# Fitting a nanobody to a PqqD family protein

This site on a PqqD family protein from Chromatiales posed a mixed chemical problem: a binder had to accommodate an acidic helix, a hydrophobic patch between helices, and a strand edge offering backbone hydrogen bonds. All structures and outcomes described here were computed, and binding was never measured.

Target sequence: MCMPLSPSTLLQLHTDIRQTRVSDEGIILRQEDGEILVVNEVAIRFVELIDGNRNLDELTDILLQEYKVDRSTLADDLAEYASELISHNVLSITAS

Starting nanobody: EVQLVESGGGLVQAGGSLRLSCVASGITVSSASLAWYRQPPGNERDWVATIISDLLMYADSVKGRFTVSRDNAKNTLYLQMNSLEPEDTATYYCWDKRNEIWGQGTLVTVSS

This is the structural model for those sequences.
């Protein structure tokens, strides 16, 4: 039913999203309904790197420079997490 | 076959703590994409938290009070619930995102 996101998927933040770091956590605000999601350090770093011009492959490569983890594991985890953020209306897919 | 079995629910006073367990079979908890949901009586199911490897996400309503963790040796996902309030009363479900499998749920009742 639901297809995994491909490595070439281009991501952007939904236009009503605000994000900030608080200590080792990230706060993601959806301004339209005021909903707040709390994410951990690795997750907020991932979200910070999303600028509308990077695909999942590029995001994975950047995070590999910052975290000790196997590339294929990180790629799979980020694709799945991005899909979850899309379902929460935090991210959207940008046509390339 | 993937199965998720929640336990640890019960009656607890407001301000109290409770730890829920979700024992998995057919998947490995450390590499699974798992979530906790809750359904208050007479209401729709609400998302509580998601864990994908080292990536975590919590709903605002449980921020700072609930913590998700895993015990890989027991293949179990936990939900530690602190500072419980009557509005936390619900049936709590474990969910496997990839297989789209729900557990049977465990009832938590928070009395004032």
């Amino acid at each position: 039913m639901c297809m995994p996101l491909s490595p070439s998927t281009l991501l952007q933040l939904h236009t009503d999203i605000r994000q900030t770091r608080v200590s080792d956590e990230g706060i993601i605000l959806r301004q339209e309904d005021g909903e707040i999601l709390v994410v951990n350090e690795v997750a907020i770093r991932f979200v910070e790197l999303i600028d509308g011009n990077r695909n999942l492959d590029e995001l994975t490569d950047i995070l590999l420079q910052e975290y000790k983890v196997d590339r294929s594991t990180l790629a799979d985890d980020l694709a799945e997490y991005a899909s979850e953020l899309i379902s929460h209306n935090v991210l959207s897919i940008t046509a390339s | 076959e993937v199965q998720l079995v929640e336990s640890g629910g019960g009656l607890v006073q407001a301000g109290g703590s409770l730890r829920l367990s979700c024992v998995a079979s057919g998947i490995t908890v450390s590499s699974a994409s798992l979530a906790w949901y809750r359904q208050p009586p007479g209401n729709e199911r609400d998302w509580v938290a998601t864990i994908i490897s080292d990536l975590l996400m919590y709903a605002d309503s449980v921020k700072g009070r609930f913590t998700v963790s895993r015990d890989n040796a027991k293949n179990t996902l936990y939900l530690q619930m602190n500072s419980l309030e009557p509005e936390d009363t619900a049936t709590y479900y474990c969910w496997d995102k990839r297989n789209e499998i729900w557990g049977q749920g465990t009832l938590v009742t928070v009395s004032s």

Residues are numbered sequentially along each chain, without an antibody numbering scheme. In the starting model, the nanobody's CDR2 loop and adjoining framework ran along the target from Ile36 to Asn40 and lay against the helix bearing Asp77, Glu80, Tyr81 and Glu84. CDR1 and CDR3 also reached that helix. Each round mutated the parent sequence, meaning the best nanobody up to that point, and was compared with it.

## Round 1: I52H

Ile52 in CDR2 rested against target Asp77, Glu80 and Tyr81. With histidine there, the nanobody ranked far worse, and the mutation was dropped. The complex could not be modelled reliably, but a polar ring may have been a poor replacement for an aliphatic side chain beside Tyr81.

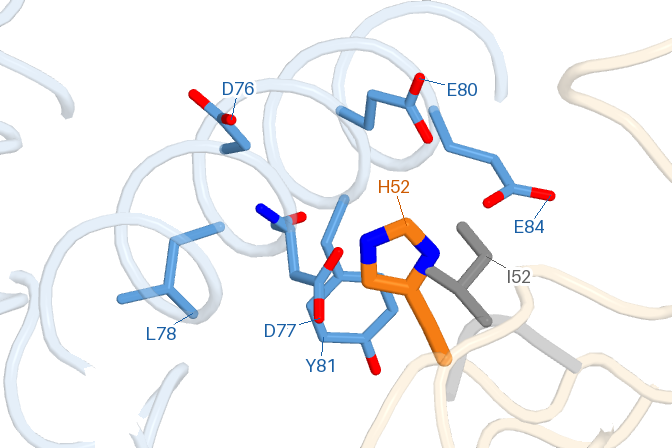
I52H, with the old side chain in gray, the new one in orange, and target residues including Asp77, Glu80 and Tyr81 in blue. Here and below, any dashes link polar atoms that lie close in one sampled model; the discussion ignores those that don't recur across predictions.

## Round 2: L55N

Leu55 in CDR2 sat among target Val42, Ala43, Asp77 and Tyr81. The asparagine variant was predicted to bind worse and was set aside. Asn55 hydrogen-bonded to target Asn40 and Tyr81 but left Val42 and Ala43, while its neighbours lost hydrogen bonds to Asn40. The new polar contacts apparently did not repay the lost hydrophobic packing.

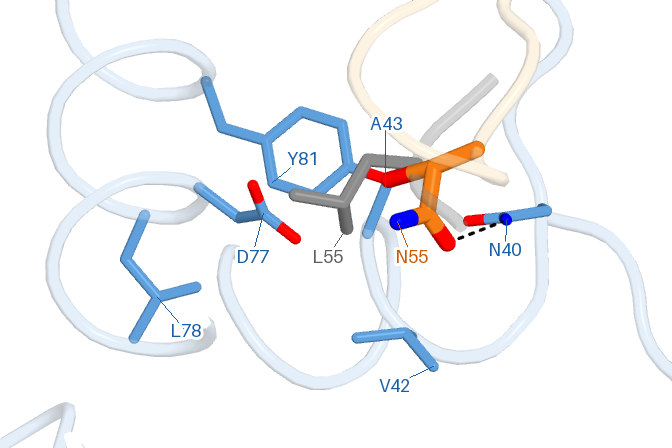
L55N among target Asn40, Val42, Ala43 and Tyr81.

## Round 3: D54E

Asp54 in CDR2 used its backbone to hydrogen-bond to target Asn40. Lengthening it to glutamate was predicted to be tolerated without benefit, so the parent sequence stood. The bond persisted, as expected of a main-chain contact.

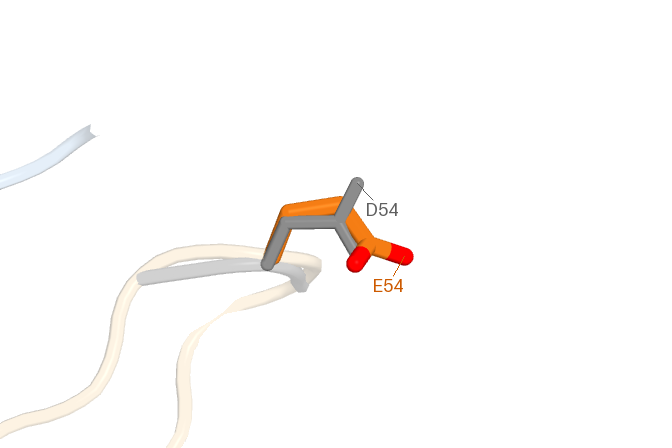
D54E, with no target residue near enough to be drawn.

## Round 4: D54Q/L55F/E100D

These mutations altered Asp54, bonded to target Asn40; Leu55, in the hydrophobic patch; and Glu100 in CDR3, which had no lasting target contact. The variant scored about level with the parent sequence and was not kept. Gln54 retained the backbone bond, Asp100 stayed free, and Phe55 reached target Leu78 in place of Asp77. Nanobody Leu56 lost its backbone bond to target Tyr81, so gains and losses may have cancelled.

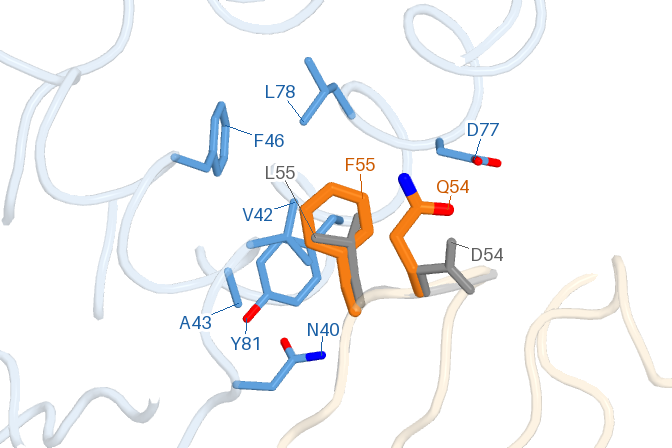
L55F and D54Q near target Asn40, Val42, Ala43, Leu78 and Tyr81.

## Round 5: S33R

Ser33 in CDR1 touched and hydrogen-bonded to target Glu80. Arginine scored below serine and was discarded. It still touched Glu80, but lost the hydrogen bond and formed no salt bridge. The long side chain was probably poorly placed to pair with this acid.

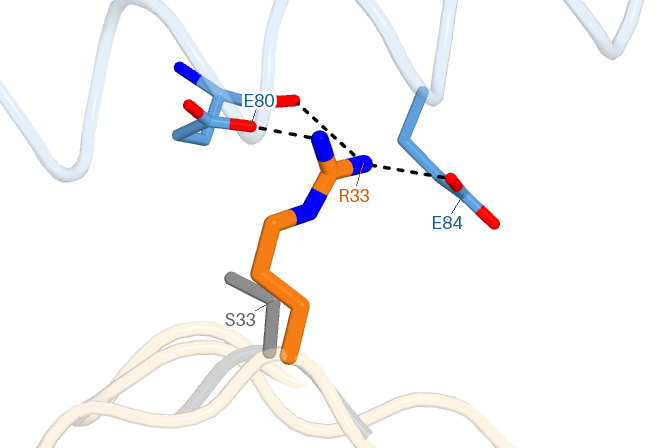
S33R beside target Glu80 and Glu84.

## Round 6: L55H/M57I

Leu55 occupied the hydrophobic patch, while Met57, also in CDR2, lay across target Leu37, Val39, Tyr81, Glu84, Leu85 and His88. Mutating both was predicted to be severely damaging, and neither mutation was retained. No dependable binding geometry emerged. Polarity at position 55 or branching at 57 could have been responsible.

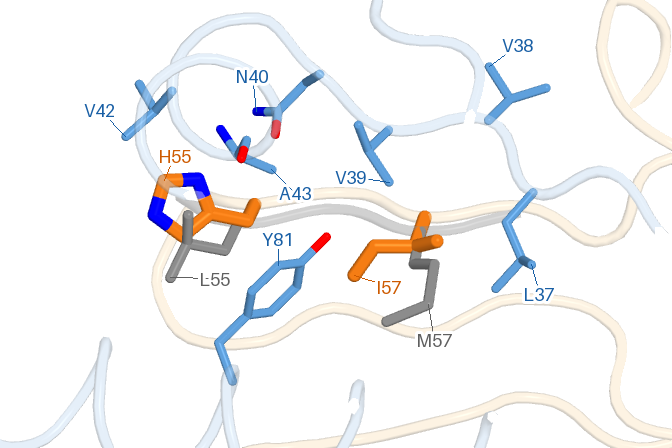
L55H/M57I overlaid on the parent complex, near target Leu37, Val39, Val42 and Tyr81.

## Round 7: T50S

Thr50 in CDR2 both hydrogen-bonded to and pressed against target Glu84. Serine ranked worse, so threonine stayed. Ser50 preserved the hydrogen bond but lost the packing, suggesting that threonine's methyl group contributed to the fit.

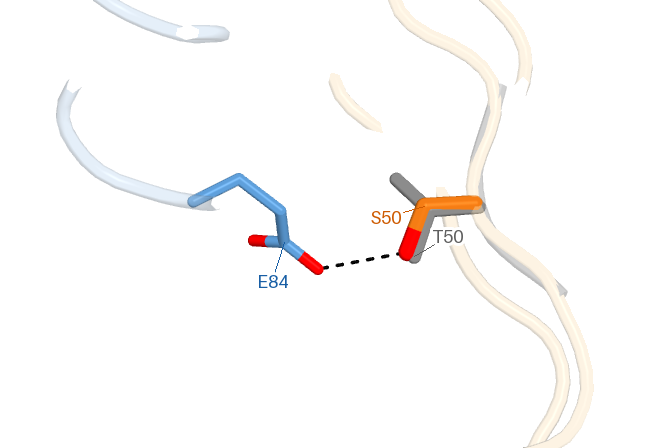
T50S next to target Glu84.

## Round 8: L55F/K97R/E100D

Lys97 in CDR3 formed a salt bridge with target Glu80 and touched Glu84. It was mutated along with Leu55 in the patch and the unengaged Glu100. The combination was predicted to bind better and became the parent sequence.

Arg97 formed salt bridges to target Glu80 and Glu84 and hydrogen-bonded to the side chain and backbone of Ser83. Phe55 again reached target Leu78. Because L55F and E100D had appeared in the neutral round 4, arginine's broad, hydrogen-donating guanidinium group was the likeliest source of the gain, although it was never tested alone.

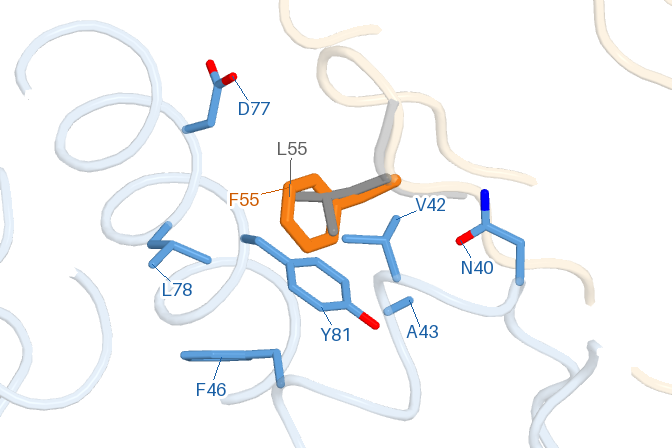
L55F among target Val42, Ala43, Phe46, Leu78 and Tyr81.

## Round 9: L56I/R97M/R98Y

Leu56 in CDR2 held target Asn40 through backbone bonds and packing. In CDR3, Arg97 engaged target Glu80, Ser83 and Glu84, and Arg98 paired with Glu80. The triple mutant scored far below the parent sequence and was abandoned. Its placement on the target was uncertain, plausibly because it lacked both positive charges facing the acidic helix.

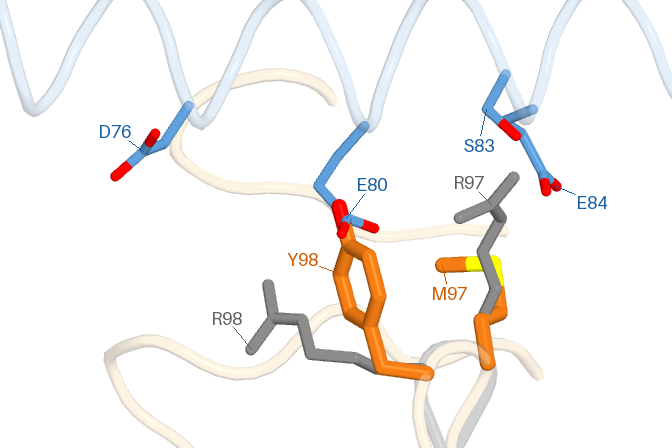
R97M and R98Y overlaid on the parent complex, near target Glu80, Ser83 and Glu84.

## Round 10: T50V/F55L/M57W

Thr50 bonded to target Glu84, Phe55 filled the patch, and Met57 lay between strand and helix. Replacing them was predicted to be highly damaging, leaving the parent sequence unchanged. No trustworthy contacts could be read. Leucine had served at position 55 before, so suspicion fell on the lost hydroxyl at 50 or the bulky indole at 57.

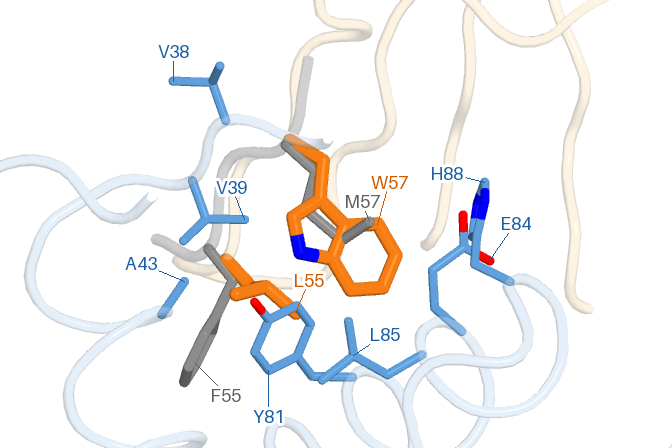
M57W and F55L overlaid on the parent complex, near target Val39, Tyr81, Leu85 and His88.

## Round 11: S33A/D54Q

Ser33 hydrogen-bonded to target Glu80, and the Asp54 backbone to target Asn40. This pair of mutations was predicted to be advantageous, and both were carried forward. Ala33 rested against Glu80 without a hydrogen bond, while Gln54 kept the backbone contact. The contacts did not clearly explain the gain. Removing a negative charge near an acidic surface may have helped, but neither mutation was isolated.

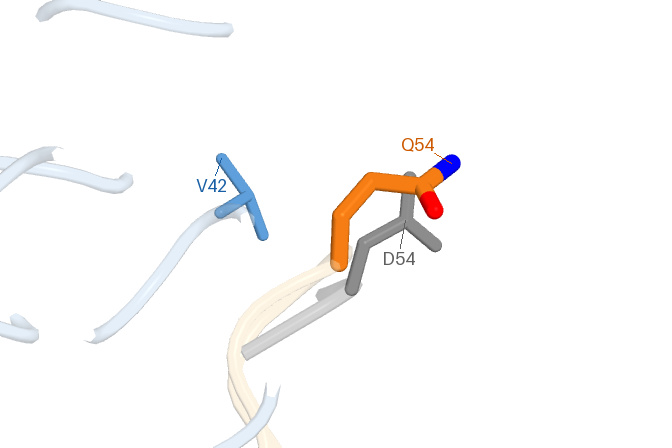
D54Q near target Val42.

## Round 12: S53P/R97Y

Ser53 in CDR2 touched and hydrogen-bonded to target Asp77, while Arg97 held target Glu80, Ser83 and Glu84. The double mutant ranked far worse and was not pursued. It could not be placed with confidence. Tyrosine cannot replace arginine's salt bridges, and proline may also have strained the loop.

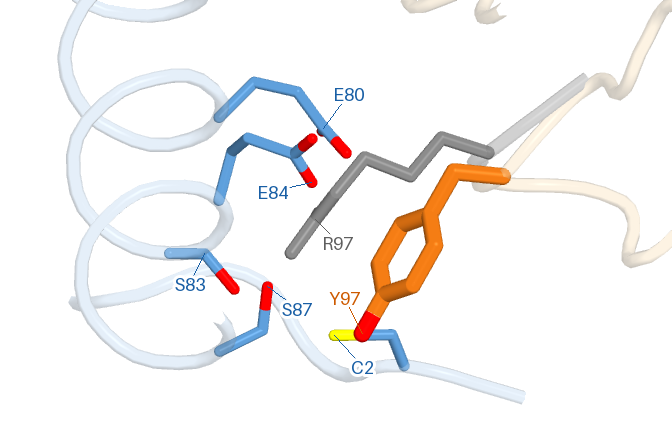
R97Y overlaid on the parent complex, near target Glu80, Ser83, Glu84 and Ser87.

## Round 13: I52L/Y58R/A59E

Within CDR2, Ile52 contacted target Asp77, Glu80 and Tyr81, Tyr58 paired backbones with target Val38, and Ala59 grazed target Ile36. The variant was predicted to bind much worse and was dropped.

Leu52 lost touch with Tyr81, and Glu59 remained peripheral. Arg58 kept the backbone pairing and gained a salt bridge to target Glu25, but nanobody Lys63 lost its contacts with Glu25 and Val38. Altered shape at position 52 would fit round 1, though the other mutations may have shared the cost.

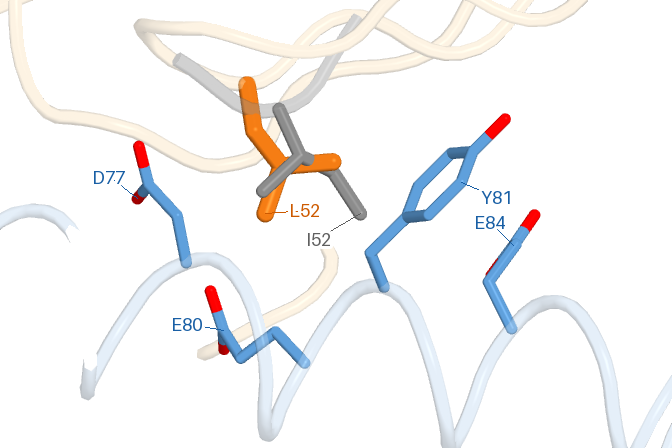
I52L beside target Asp77, Glu80, Tyr81 and Glu84.

## Round 14: L56V/M57G/Y58M

Leu56 and Tyr58 made backbone bonds to target Asn40 and Val38, and Met57 spanned target Leu37, Val39, Tyr81, Glu84 and Leu85. Together the mutations were predicted to be tolerated, though they were not adopted. Val56 and Met58 preserved the backbone bonds, Gly57 only brushed the strand, and Phe55 gained target Asp77. Main-chain pairing apparently mattered more here than methionine's extensive packing.

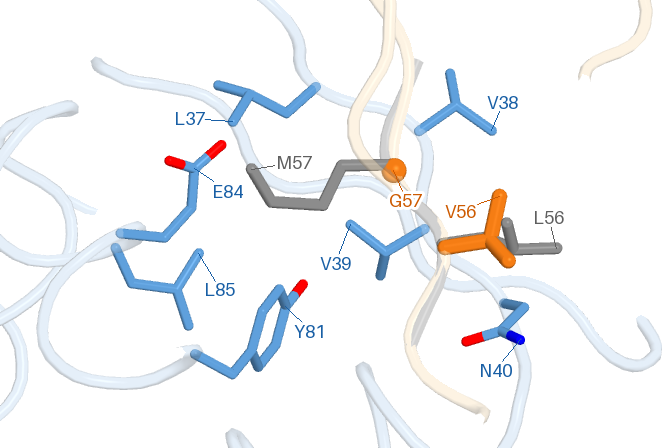
L56V and M57G near target Leu37, Val38, Val39, Asn40 and Tyr81.

## Round 15: F55H/Y58F

Phe55 nestled against target Val42, Ala43, Leu78 and Tyr81, while Tyr58 paired with target Val38. This variant scored below the parent sequence, which was retained. Phe58 maintained the pairing, but His55 no longer reached Leu78. As in round 2, a more polar residue in the hydrophobic patch was the probable cause.

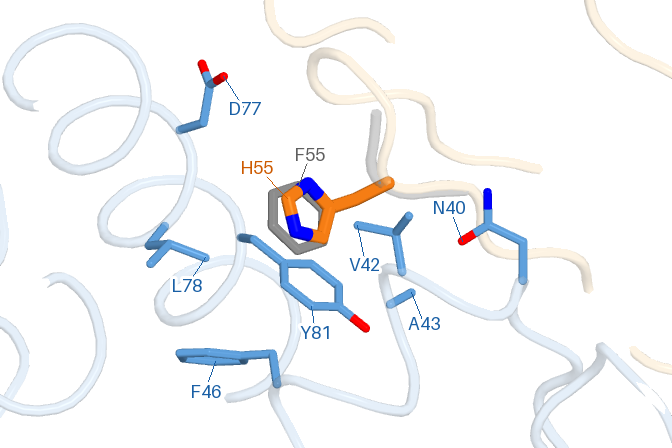
F55H among target Val42, Ala43, Leu78 and Tyr81.

## Round 16: S53G

Ser53 lay against target Asp77 and hydrogen-bonded to it. Glycine ranked better and entered the parent sequence. Gly53 made only faint contact with Asp77, which now touched nanobody Phe55. Removing the side chain may have let the loop settle more comfortably, outweighing the lost hydrogen bond.

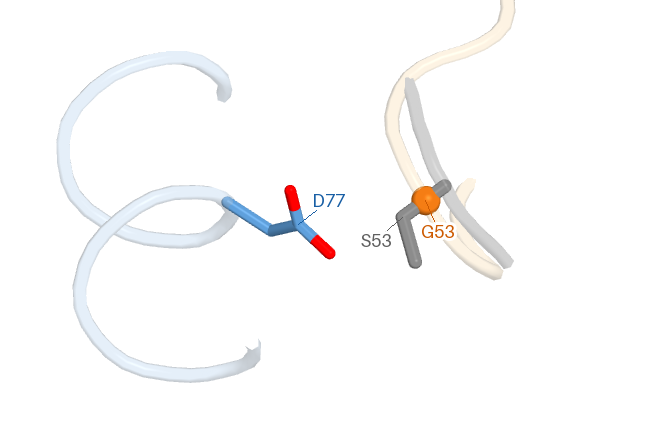
S53G beside target Asp77.

## Round 17: Y58H

Tyr58 met target Val38 backbone to backbone. Histidine left the ranking essentially unchanged and was not taken forward. It kept that bond and added packing against Val38, consistent with a position that acted mainly through its main chain.

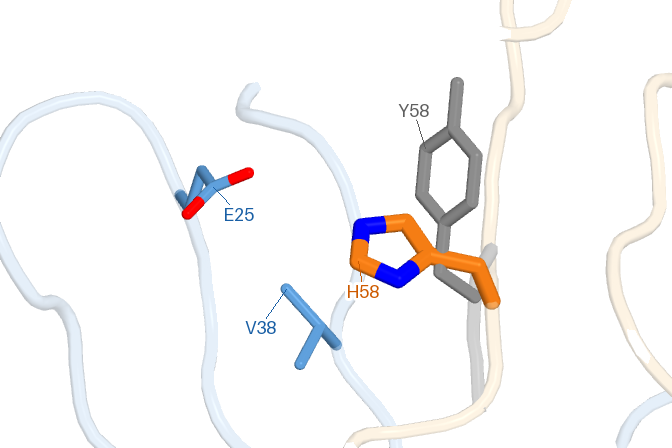
Y58H near target Glu25 and Val38.

## Round 18: G53S/L56M

Gly53 scarcely reached target Asp77, and Leu56 bonded to and leaned on target Asn40. Predicted binding was worse after these mutations, and both were rejected. Met56 reproduced leucine's contacts. Ser53 regained its hydrogen bond to Asp77 while Phe55 lost contact with that residue, reversing round 16 and pointing to serine as the likely cause.

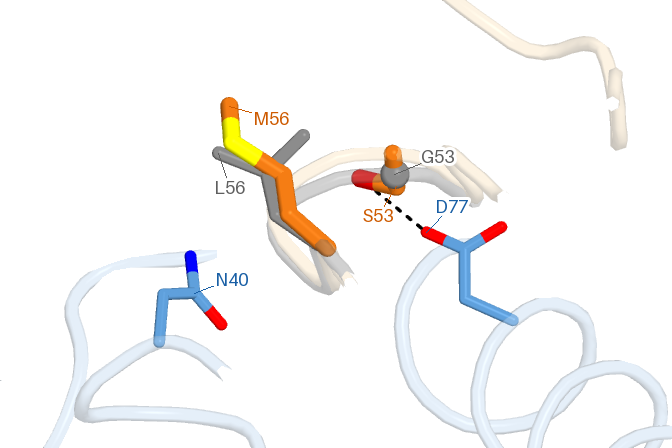
G53S/L56M near target Asn40 and Asp77.

## The resulting design

The best nanobody carried S33A/S53G/D54Q/L55F/K97R/E100D. It ranked far better than the starting design, and its interface was modelled with confidence.

Final sequence: EVQLVESGGGLVQAGGSLRLSCVASGITVSSAALAWYRQPPGNERDWVATIIGQFLMYADSVKGRFTVSRDNAKNTLYLQMNSLEPEDTATYYCWDRRNDIWGQGTLVTVSS

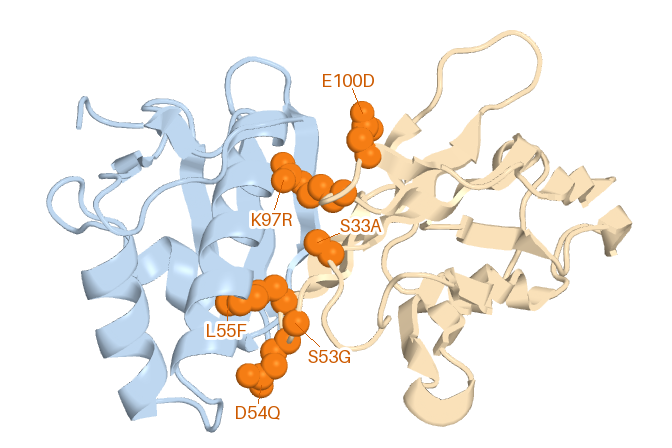
The whole final complex, with the target in pale blue, the nanobody in pale orange, and side chains that differ from the start as orange spheres.

## What this target wants from a binder

At the acidic helix, the predictions favored well-placed positive charge: nanobody Arg97 spanning target Glu80, Ser83 and Glu84, supported by Arg98. They also preferred Thr50, with both hydroxyl and methyl, against target Glu84, and Ile52 against target Tyr81. Position 55 called for a hydrophobic side chain, leucine or phenylalanine, among target Val42, Ala43 and Tyr81.

Along the target's strand, nanobody positions 56, 58 and 60 supplied backbone bonds to Asn40, Val38 and Ile36. Side chains from 56 to 58 had some latitude, even allowing glycine at 57 in one combination. Small residues were favored near the helix: glycine at 53, and alanine at 33 when accompanied by glutamine at 54.

The predictions argued against polar residues at nanobody positions 52 and 55, arginine at 33, and serine at 50. Combinations that removed the CDR3 arginines or put isoleucine or tryptophan at 57 also fared badly, although individual effects were unresolved. An added hydrogen bond or salt bridge was not favored when it came at the expense of neighbouring packing.